Biochemist: Which surface of bacterial gluconokinase does this 82-residue minibinder cover?

Target: MSDGRYVVMGVSGCGKSLIGAMLAARLGAIFHDGDDLHPPANVAKMARGTPLTDADRAPWLDEVGRVLRVPNIVVACSALRRIYRARITEAAGAPVTFLYLRGTRATLQARVSNRPGHFMPAALLDSQLATLEEPGPEERAVTADIEQPPDAVVAALIAGLQAEGAPS

Starting binder: DHDDDDDDDDDEEAKIKFEFRLWFLYKVLKRRIKRIIKDILKRSGNDDPRVYLFLVDFFEEHLGDFMYEIQDSFNSFLDFIN

Structure prediction before any mutation:
Amino acid sequence: MSDGRYVVMGVSGCGKSLIGAMLAARLGAIFHDGDDLHPPANVAKMARGTPLTDADRAPWLDEVGRVLRVPNIVVACSALRRIYRARITEAAGAPVTFLYLRGTRATLQARVSNRPGHFMPAALLDSQLATLEEPGPEERAVTADIEQPPDAVVAALIAGLQAEGAPS
Amino acid sequence: DHDDDDDDDDDEEAKIKFEFRLWFLYKVLKRRIKRIIKDILKRSGNDDPRVYLFLVDFFEEHLGDFMYEIQDSFNSFLDFIN
């Protein structure tokens, strides 16, 4: 675990940054918010209100992977599509474990509705759920349900990581 | 989207497009505010992560409220001109 490379993934509103920071503290790991890793060109494009394309995402996903070249690290990144996760892993040059924060649509909608002051478009959740490709059995992943307190979510992730690494 | 239809469906699409554009701007502004807070705390010699997290949460909440006000103003403008 202390030599692992982790990406906390999921749709907006699932708690990636909070859970990622809490997990990193429990592991004694470095934490990066993936939104902070966009290259200047992407930041400028977003500042003009223009959506990013997959071509724009490519260098960003490479930067997420580059940060993961150092072990004992947690990065929060939506990483909704399998090809994004594959690109991150390729850029890391080492195995990356994806920590999928899963919630029902109802739970995610309720969290969006009950979090005052955090701006999120009404259609964003549906758009992201439509884009989401849950980690497949061939991927290095641990899934934790978000229908529990943050401490329990972190504990579930750690338990899943221990099970993955346990000798059989 | 059809401008020649000149109906509420075109307005609703415009509202959604604006909302997503505003959300991208919100992400950029959050990143900038975090950098500013880090810079201020560094210059004042404060390395307490609880102070950082409190300030980030405080400013992100207020920025989010402002984003909703901007969206509401845009929606009201479209409703008024139709």
């Amino acid at each position: 675990m202390s030599d692992g490379r982790y990406v906390v993934m999921g749709v907006s509103g699932c708690g990636k940054s909070l859970i990622g920071a809490m997990l990193a503290a429990r592991l004694g790991a470095i934490f990066h918010d993936g939104d902070d890793l966009h290259p200047p060109a992407n930041v400028a494009k977003m500042a003009r209100g223009t959506p990013l394309t997959d071509a724009d995402r490519a260098p960003w996903l490479d930067e997420v992977g580059r940060v993961l070249r150092v072990p004992n690290i947690v990065v929060a990144c939506s990483a909704l599509r399998r090809i994004y996760r594959a690109r991150i892993t390729e850029a890391a040059g080492a195995p990356v474990t994806f920590l999928y924060l899963r919630g029902t649509r109802a739970t995610l909608q309720a969290r969006v509705s009950n979090r005052p002051g955090h701006f999120m478009p009404a259609a964003l959740l549906d758009s992201q759920l439509a884009t989401l490709e849950e980690p497949g059995p061939e991927e290095r992943a641990v899934t934790a349900d978000i229908e529990q307190p943050p401490d329990a979510v972190v504990a579930a992730l750690i338990a899943g990581l221990q099970a993955e690494g346990a000798p059989s | 989207d059809h401008d020649d239809d000149d109906d509420d469906d075109d307005d609703e699409e415009a509202k959604i497009k604006f909302e997503f554009r505003l959300w991208f701007l919100y992400k950029v502004l959050k990143r900038r505010i975090k950098r500013i807070i880090k810079d201020i705390l560094k210059r004042s010699g404060n390395d307490d992560p609880r102070v950082y997290l409190f300030l980030v949460d405080f400013f992100e909440e207020h920025l989010g409220d402002f984003m909703y006000e901007i969206q509401d103003s845009f929606n009201s403008f479209l409703d008024f001109i139709n």

Structural biologist: Two patches. One runs from the target's acidic Asp33, Asp35 and Asp36 past Val43 and Met46 to Pro51. The other spans its Phe119 loop and the helix carrying Leu124. The binder's first helix meets both, while its second lies against that loop. Every structure and binding effect we discuss is computed, not measured.

Biochemist: What comes of editing the binder to put proline in place of Phe20 and methionine in place of Glu61?

Structural biologist: Phe20 rests on target Pro121, Ala123 and Leu124; Glu61 grazes the loop. The predicted effect is strongly negative. No reliable pose emerges, perhaps because proline disrupts the first helix.

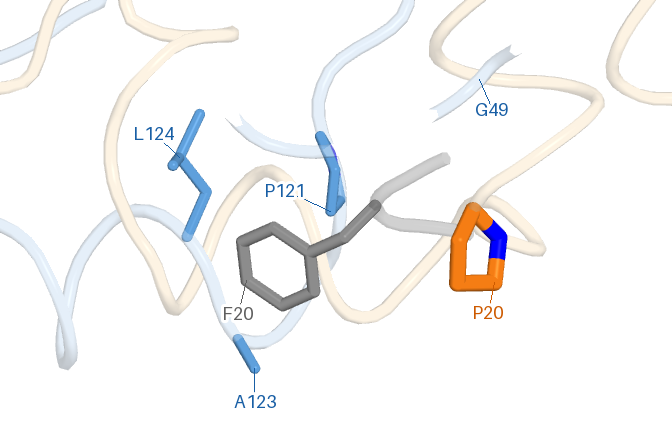
Proline (orange) in place of Phe20 (gray), overlaid on the earlier pose, near target Pro121, Ala123 and Leu124 (blue). Throughout, dashed lines are the polar contacts of just the one model drawn; the text goes by what most predictions agree on, which may be fewer bonds.

Biochemist: And phenylalanine in place of Trp23, methionine in place of Leu25 and serine in place of Gly64?

Structural biologist: Trp23 contacts target Phe119, Pro121 and Leu124, Leu25 meets target Ala47, and Gly64 hydrogen-bonds to target Gly117. This variant is expected to be a stronger binder and becomes the current lead. Phe23 keeps those partners, Met25 makes little contact, and Ser64 bonds to the target backbone at His118 and Phe119, possibly securing the loop.

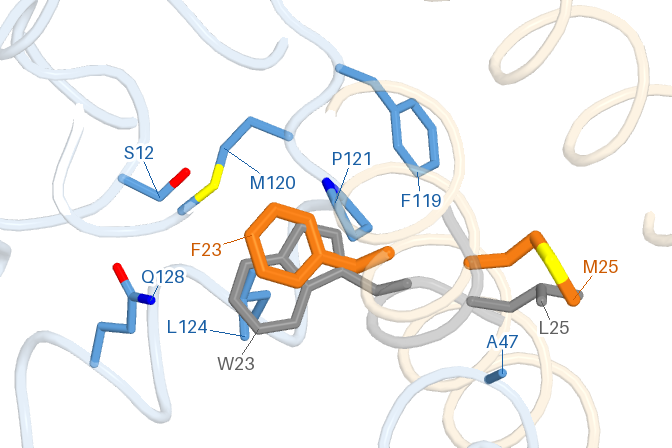
Phenylalanine in place of Trp23 and methionine in place of Leu25, with target Ala47, Phe119 and Leu124.

Biochemist: Building on that, alanine in place of Arg21, methionine in place of Lys27 and histidine in place of Glu61?

Structural biologist: Lys27 forms a salt bridge with target Asp35; the others only brush the surface. The edits are computed to be highly unfavorable. Placement becomes uncertain, plausibly because methionine cannot pair with aspartate.

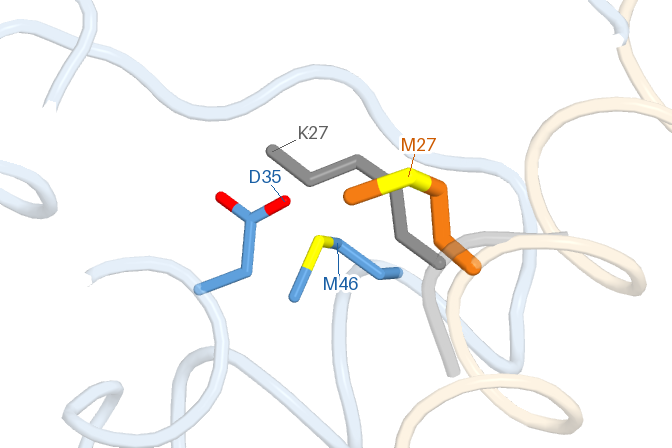
Methionine in place of Lys27, near target Asp35 and Met46.

Biochemist: What about valine in place of Phe20 and glutamate in place of both Phe24 and Lys34?

Structural biologist: On the target, Phe20 covers Leu124, Phe24 covers Met46 and Pro51, and Lys34 pairs with Asp33 and Asp36. A much weaker binder is expected, with no dependable pose. Glutamate probably suits neither the nonpolar patch nor the acidic one.

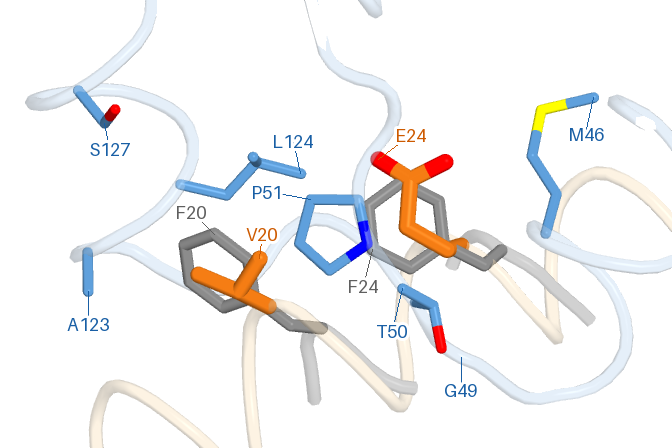
Glutamate in place of Phe24 and valine in place of Phe20, with target Met46, Pro51 and Leu124.

Biochemist: Tyrosine in place of Phe24, leucine in place of Arg31 and valine in place of Glu60?

Structural biologist: Phe24 lies on target Met46, Gly49 and Pro51, Arg31 bonds to the target backbone at Asp36 and His38, and Glu60 skims the loop. The predicted effect is positive, so all three enter the current lead. Tyr24 keeps the ring's contacts, Leu31 sits against target Asp36 and Val43, and Val60 stays peripheral. Nonpolar packing may compensate for the lost bonds.

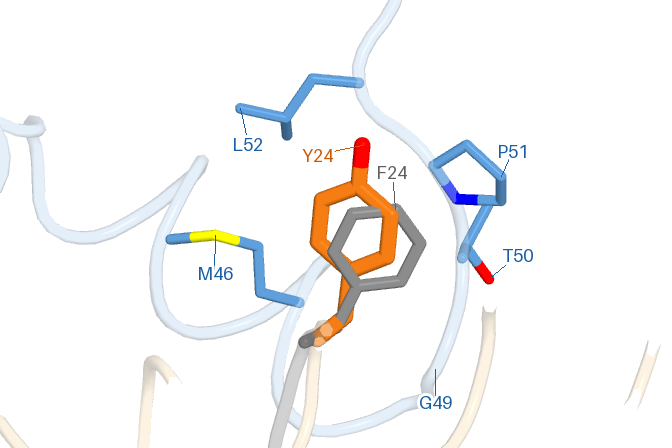
Tyrosine in place of Phe24, near target Met46, Gly49 and Pro51.

Biochemist: Lysine in place of Leu31, with glutamate in place of Gln71?

Structural biologist: Leu31 has that packing, and Gln71 grazes target Phe119 and Pro121. This pair is computed to be very unfavorable. Lys31 trades packing for a bond to target Asp36's backbone, and Glu71 meets target Phe119. Leucine may suit this partly nonpolar spot better.

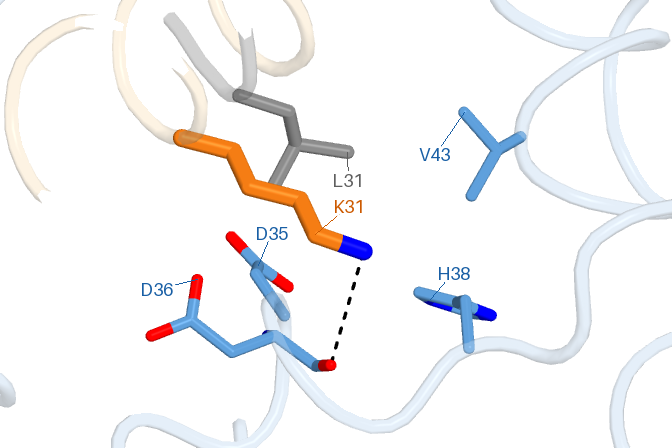
Lysine in place of Leu31, near target Asp36 and Val43.

Biochemist: How about leucine in place of Glu19, tyrosine in place of Phe20 and arginine in place of Lys34?

Structural biologist: Glu19 bonds to target Ala123's backbone, Phe20 packs alongside, and Lys34 bridges two target aspartates. The variant is expected to bind more weakly. Tyr20 shifts toward target Pro51, while the backbone bond and the bridge to target Asp33 vanish, perhaps outweighing bonds gained elsewhere.

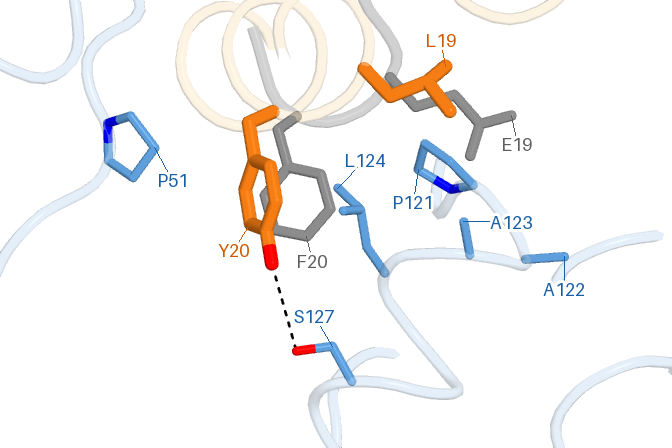
Tyrosine in place of Phe20 and leucine in place of Glu19, with target Pro51, Pro121 and Ala123.

Biochemist: Proline in place of Lys27, lysine in place of Glu69 and histidine in place of Gln71?

Structural biologist: Lys27 engages target Asp35 and Met46; the others make little or no contact. The predicted effect is sharply negative. No pose is trustworthy, and proline likely both removes the salt bridge and distorts the helix.

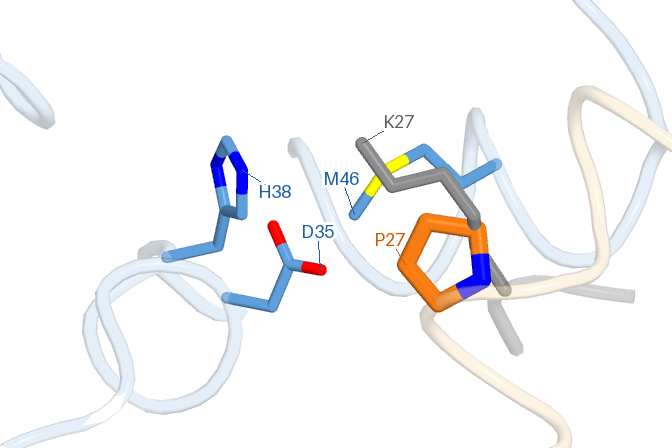
Proline in place of Lys27, near target Asp35 and Met46.

Biochemist: And phenylalanine in place of Ser64, plus glutamate in place of Asp72?

Structural biologist: Ser64 nestles against target Gly117, His118 and Phe119; Asp72 has no lasting partner. Far weaker binding is expected. The binder finds no convincing position, suggesting that a ring cannot fit so near the loop.

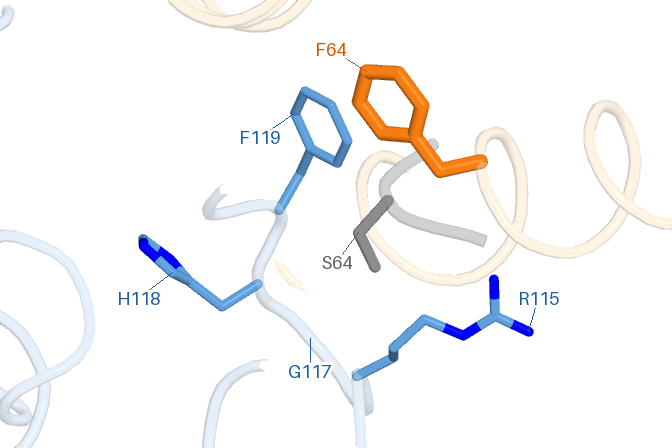
Phenylalanine in place of Ser64, overlaid on the earlier pose, near target Gly117, His118 and Phe119.

Biochemist: Leucine in place of Tyr26 and isoleucine in place of Glu69?

Structural biologist: Tyr26 touches target Phe119 and bonds to its backbone; Glu69 holds nothing steadily. The result is computed to be strongly unfavorable. Leu26 still packs there but lacks the hydroxyl, so the lost bond may matter.

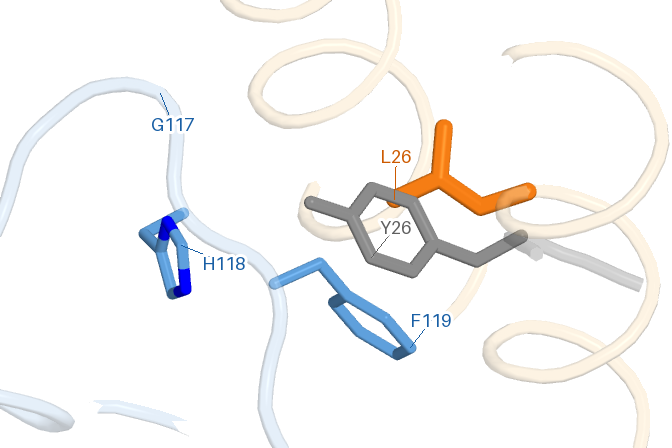
Leucine in place of Tyr26, near target Gly117 and Phe119.

Biochemist: Glycine in place of Val28 and histidine in place of Asp65?

Structural biologist: Val28 contacts target Val43, Met46 and Ala47; Asp65 has no stable contact. The predicted effect is strongly positive, making this the current lead. Gly28 hardly touches the target and His65 stays free, but binder Met25 gains a backbone bond with target Met46. Removing bulk may let the helix settle closer.

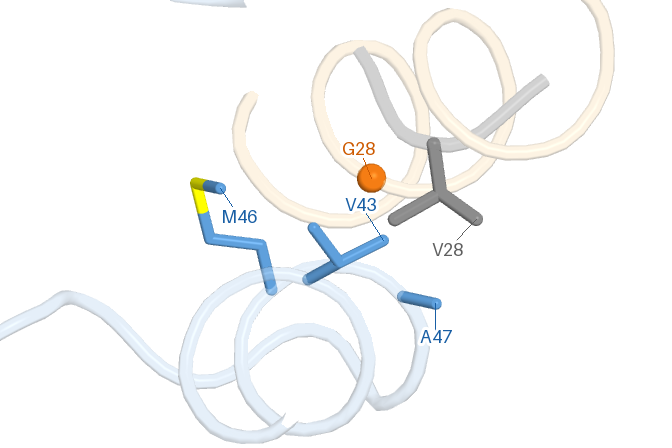
Glycine in place of Val28, near target Val43, Met46 and Ala47.

Biochemist: What of tyrosine in place of Phe23 and lysine in place of Arg35?

Structural biologist: Phe23 rests on target Met120, Pro121 and Leu124; binder Arg35 bonds to the target backbone at Asp36 and His38. Predicted binding is essentially unchanged, so the current lead stays. Tyr23 adds a bond to target Gln128 while Lys35 disengages, and the two may cancel.

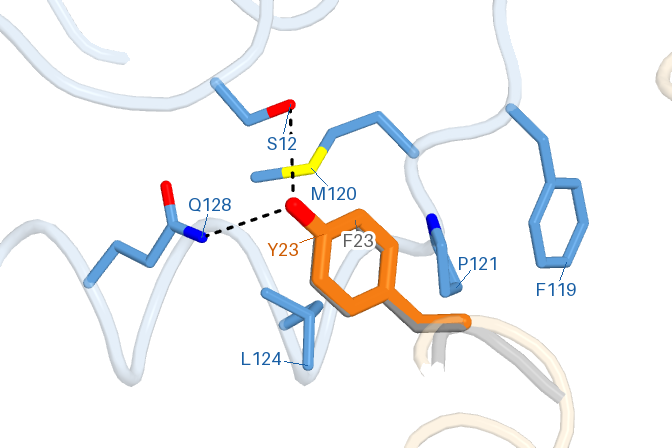
Tyrosine in place of Phe23, near target Pro121, Leu124 and Gln128.

Biochemist: Glutamate in place of Phe20, lysine in place of Arg43 and arginine in place of Glu61?

Structural biologist: Phe20 covers target Ala123, Leu124 and Ser127, Glu61 meets target Pro116, and binder Arg43 lacks a steady partner. The computed effect is neutral, and the edits are dropped. Glu20 reaches target Pro51 and Leu124, and Arg61 lies along the loop, so position 20 apparently need not be aromatic.

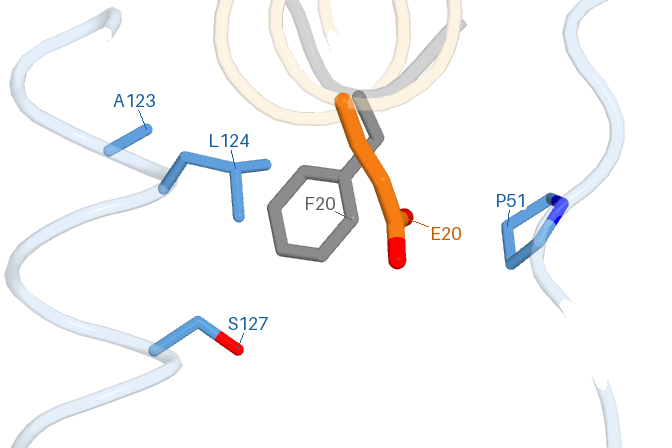
Glutamate in place of Phe20, near target Pro51 and Leu124.

Biochemist: Isoleucine in place of Phe20, with phenylalanine in place of both Leu31 and Glu61?

Structural biologist: Leu31 now sits against target Asp35, His38 and Val43; the others are as before. This is expected to be a weaker binder. Both rings make contact, but Ile20 retains only target Ala123, and binder Arg35 loses a bond, possibly displaced by Phe31.

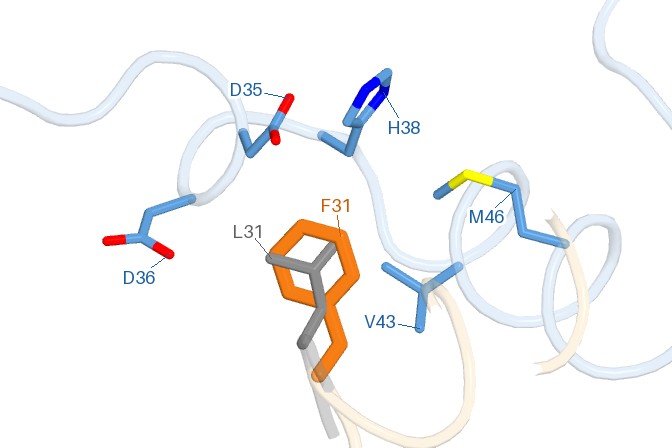
Phenylalanine in place of Leu31, near target Asp35, Asp36 and Val43.

Biochemist: Leucine in place of Ile16 and lysine in place of Leu31?

Structural biologist: Ile16 touches target Ala123, and Leu31 sits as just described. The predicted effect is markedly negative. Leu16 loosens, and Lys31 bridges to target Asp35 while binder Lys27 loses that bridge, so the lysines may compete.

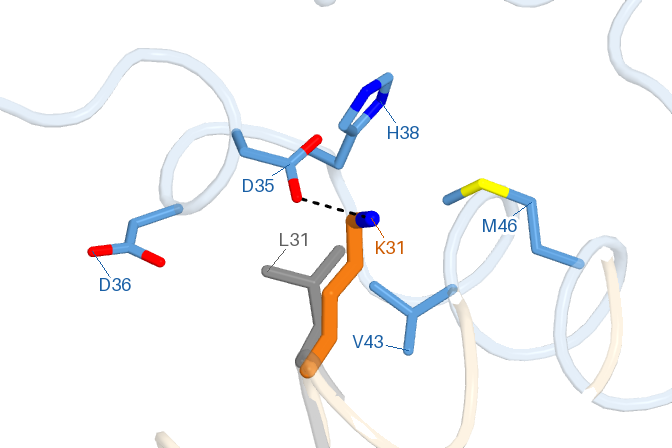
Lysine in place of Leu31, near target Asp35, His38 and Val43.

Biochemist: Leucine in place of Phe23, tyrosine in place of Arg35 and alanine in place of Tyr68?

Structural biologist: Phe23 and Tyr68 both engage target Met120, by packing and a backbone bond respectively; Arg35 bonds near the aspartates. The combination is computed to be very unfavorable. Leu23 and Ala68 still touch the loop but release target Met120, and Tyr35 loses contact. Any of these losses could contribute.

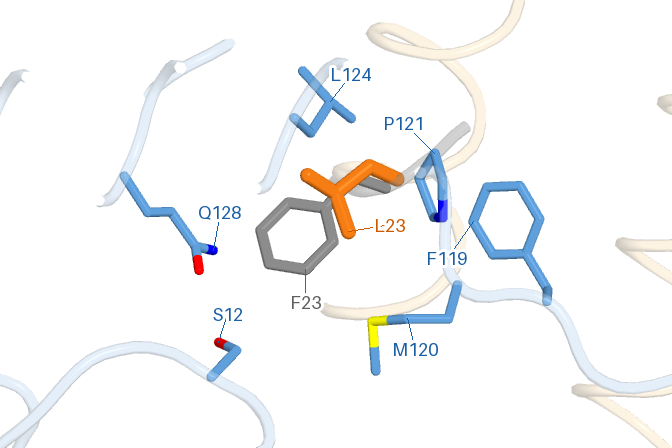
Leucine in place of Phe23, near target Phe119, Met120 and Leu124.

Biochemist: Tryptophan in place of Tyr24, phenylalanine in place of Tyr26 and lysine in place of Gly28?

Structural biologist: Tyr24 covers target Met46 and Pro51, Tyr26 bonds to target Gly117, and Gly28 skims target Val43. Expect a far weaker binder. No reliable pose remains; crowding or the missing hydroxyl could be responsible.

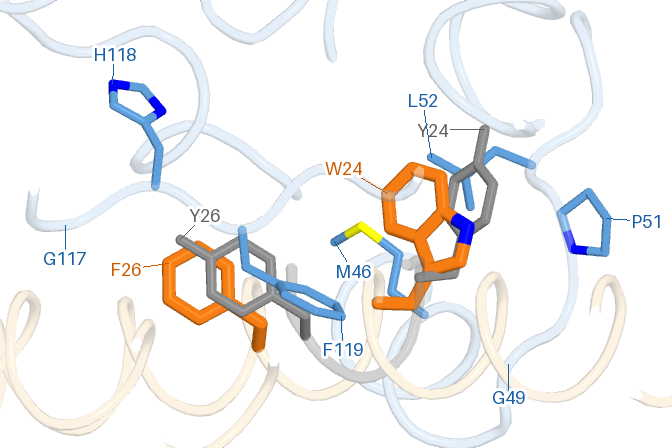
Tryptophan in place of Tyr24 and phenylalanine in place of Tyr26, with target Met46, Pro51 and Phe119.

Biochemist: And leucine in place of both Phe23 and Tyr68?

Structural biologist: Phe23 lies on target Met120, Pro121 and Leu124; Tyr68 holds target Phe119 and Met120. The predicted effect is negative. The leucines keep every partner except target Met120, hinting that the aromatic residues grip this loop better.

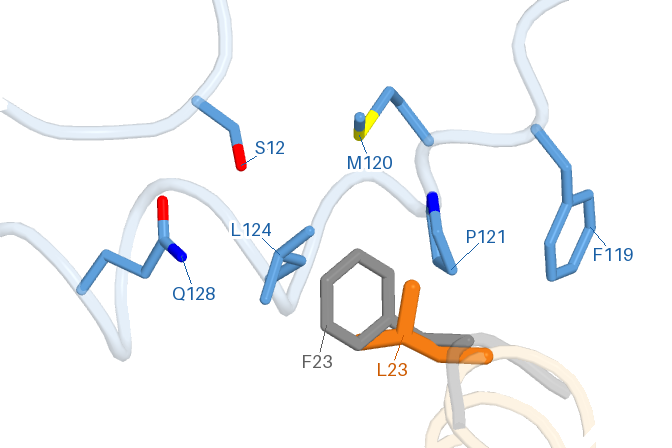
Leucine in place of Phe23, near target Met120, Pro121 and Leu124.

Biochemist: Which design is best overall?

Structural biologist: The one carrying Phe23, Tyr24, Met25, Gly28, Leu31, Val60, Ser64 and His65. Its interface is modelled confidently, and it is expected to bind far more strongly than the start.

Sequence: DHDDDDDDDDDEEAKIKFEFRLFYMYKGLKLRIKRIIKDILKRSGNDDPRVYLFLVDFFVEHLSHFMYEIQDSFNSFLDFIN

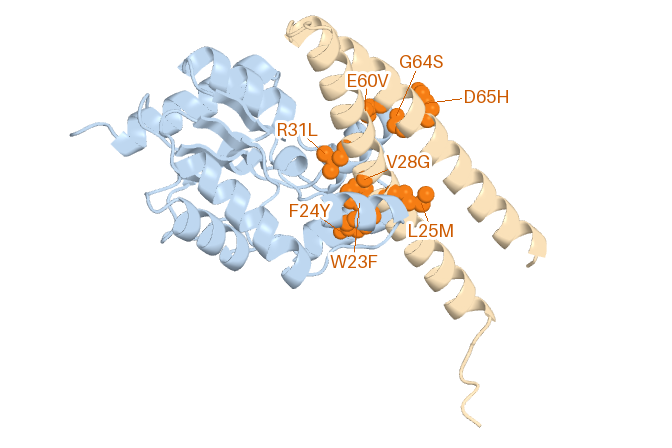
The whole final complex, target pale blue and binder pale orange, with side chains that differ from the start as orange spheres.

Biochemist: So what does this target want?

Structural biologist: The edits come in groups, so individual roles are inferred. Around the target's Phe119 loop, the predictions favor an aromatic ring at binder position 23, hydrogen-bonding tyrosines at 26 and 68, and a small serine at 64. Toward target Val43, Met46 and Pro51, they favor tyrosine at 24, glycine at 28 and leucine at 31. Binder Lys27, Lys34 and Arg35 complement the acidic patch, while position 20 allows some variety. The predictions argue against proline in the first helix, bulk at 28 or 64, lysine at 31, and acidic side chains at 24 or 34.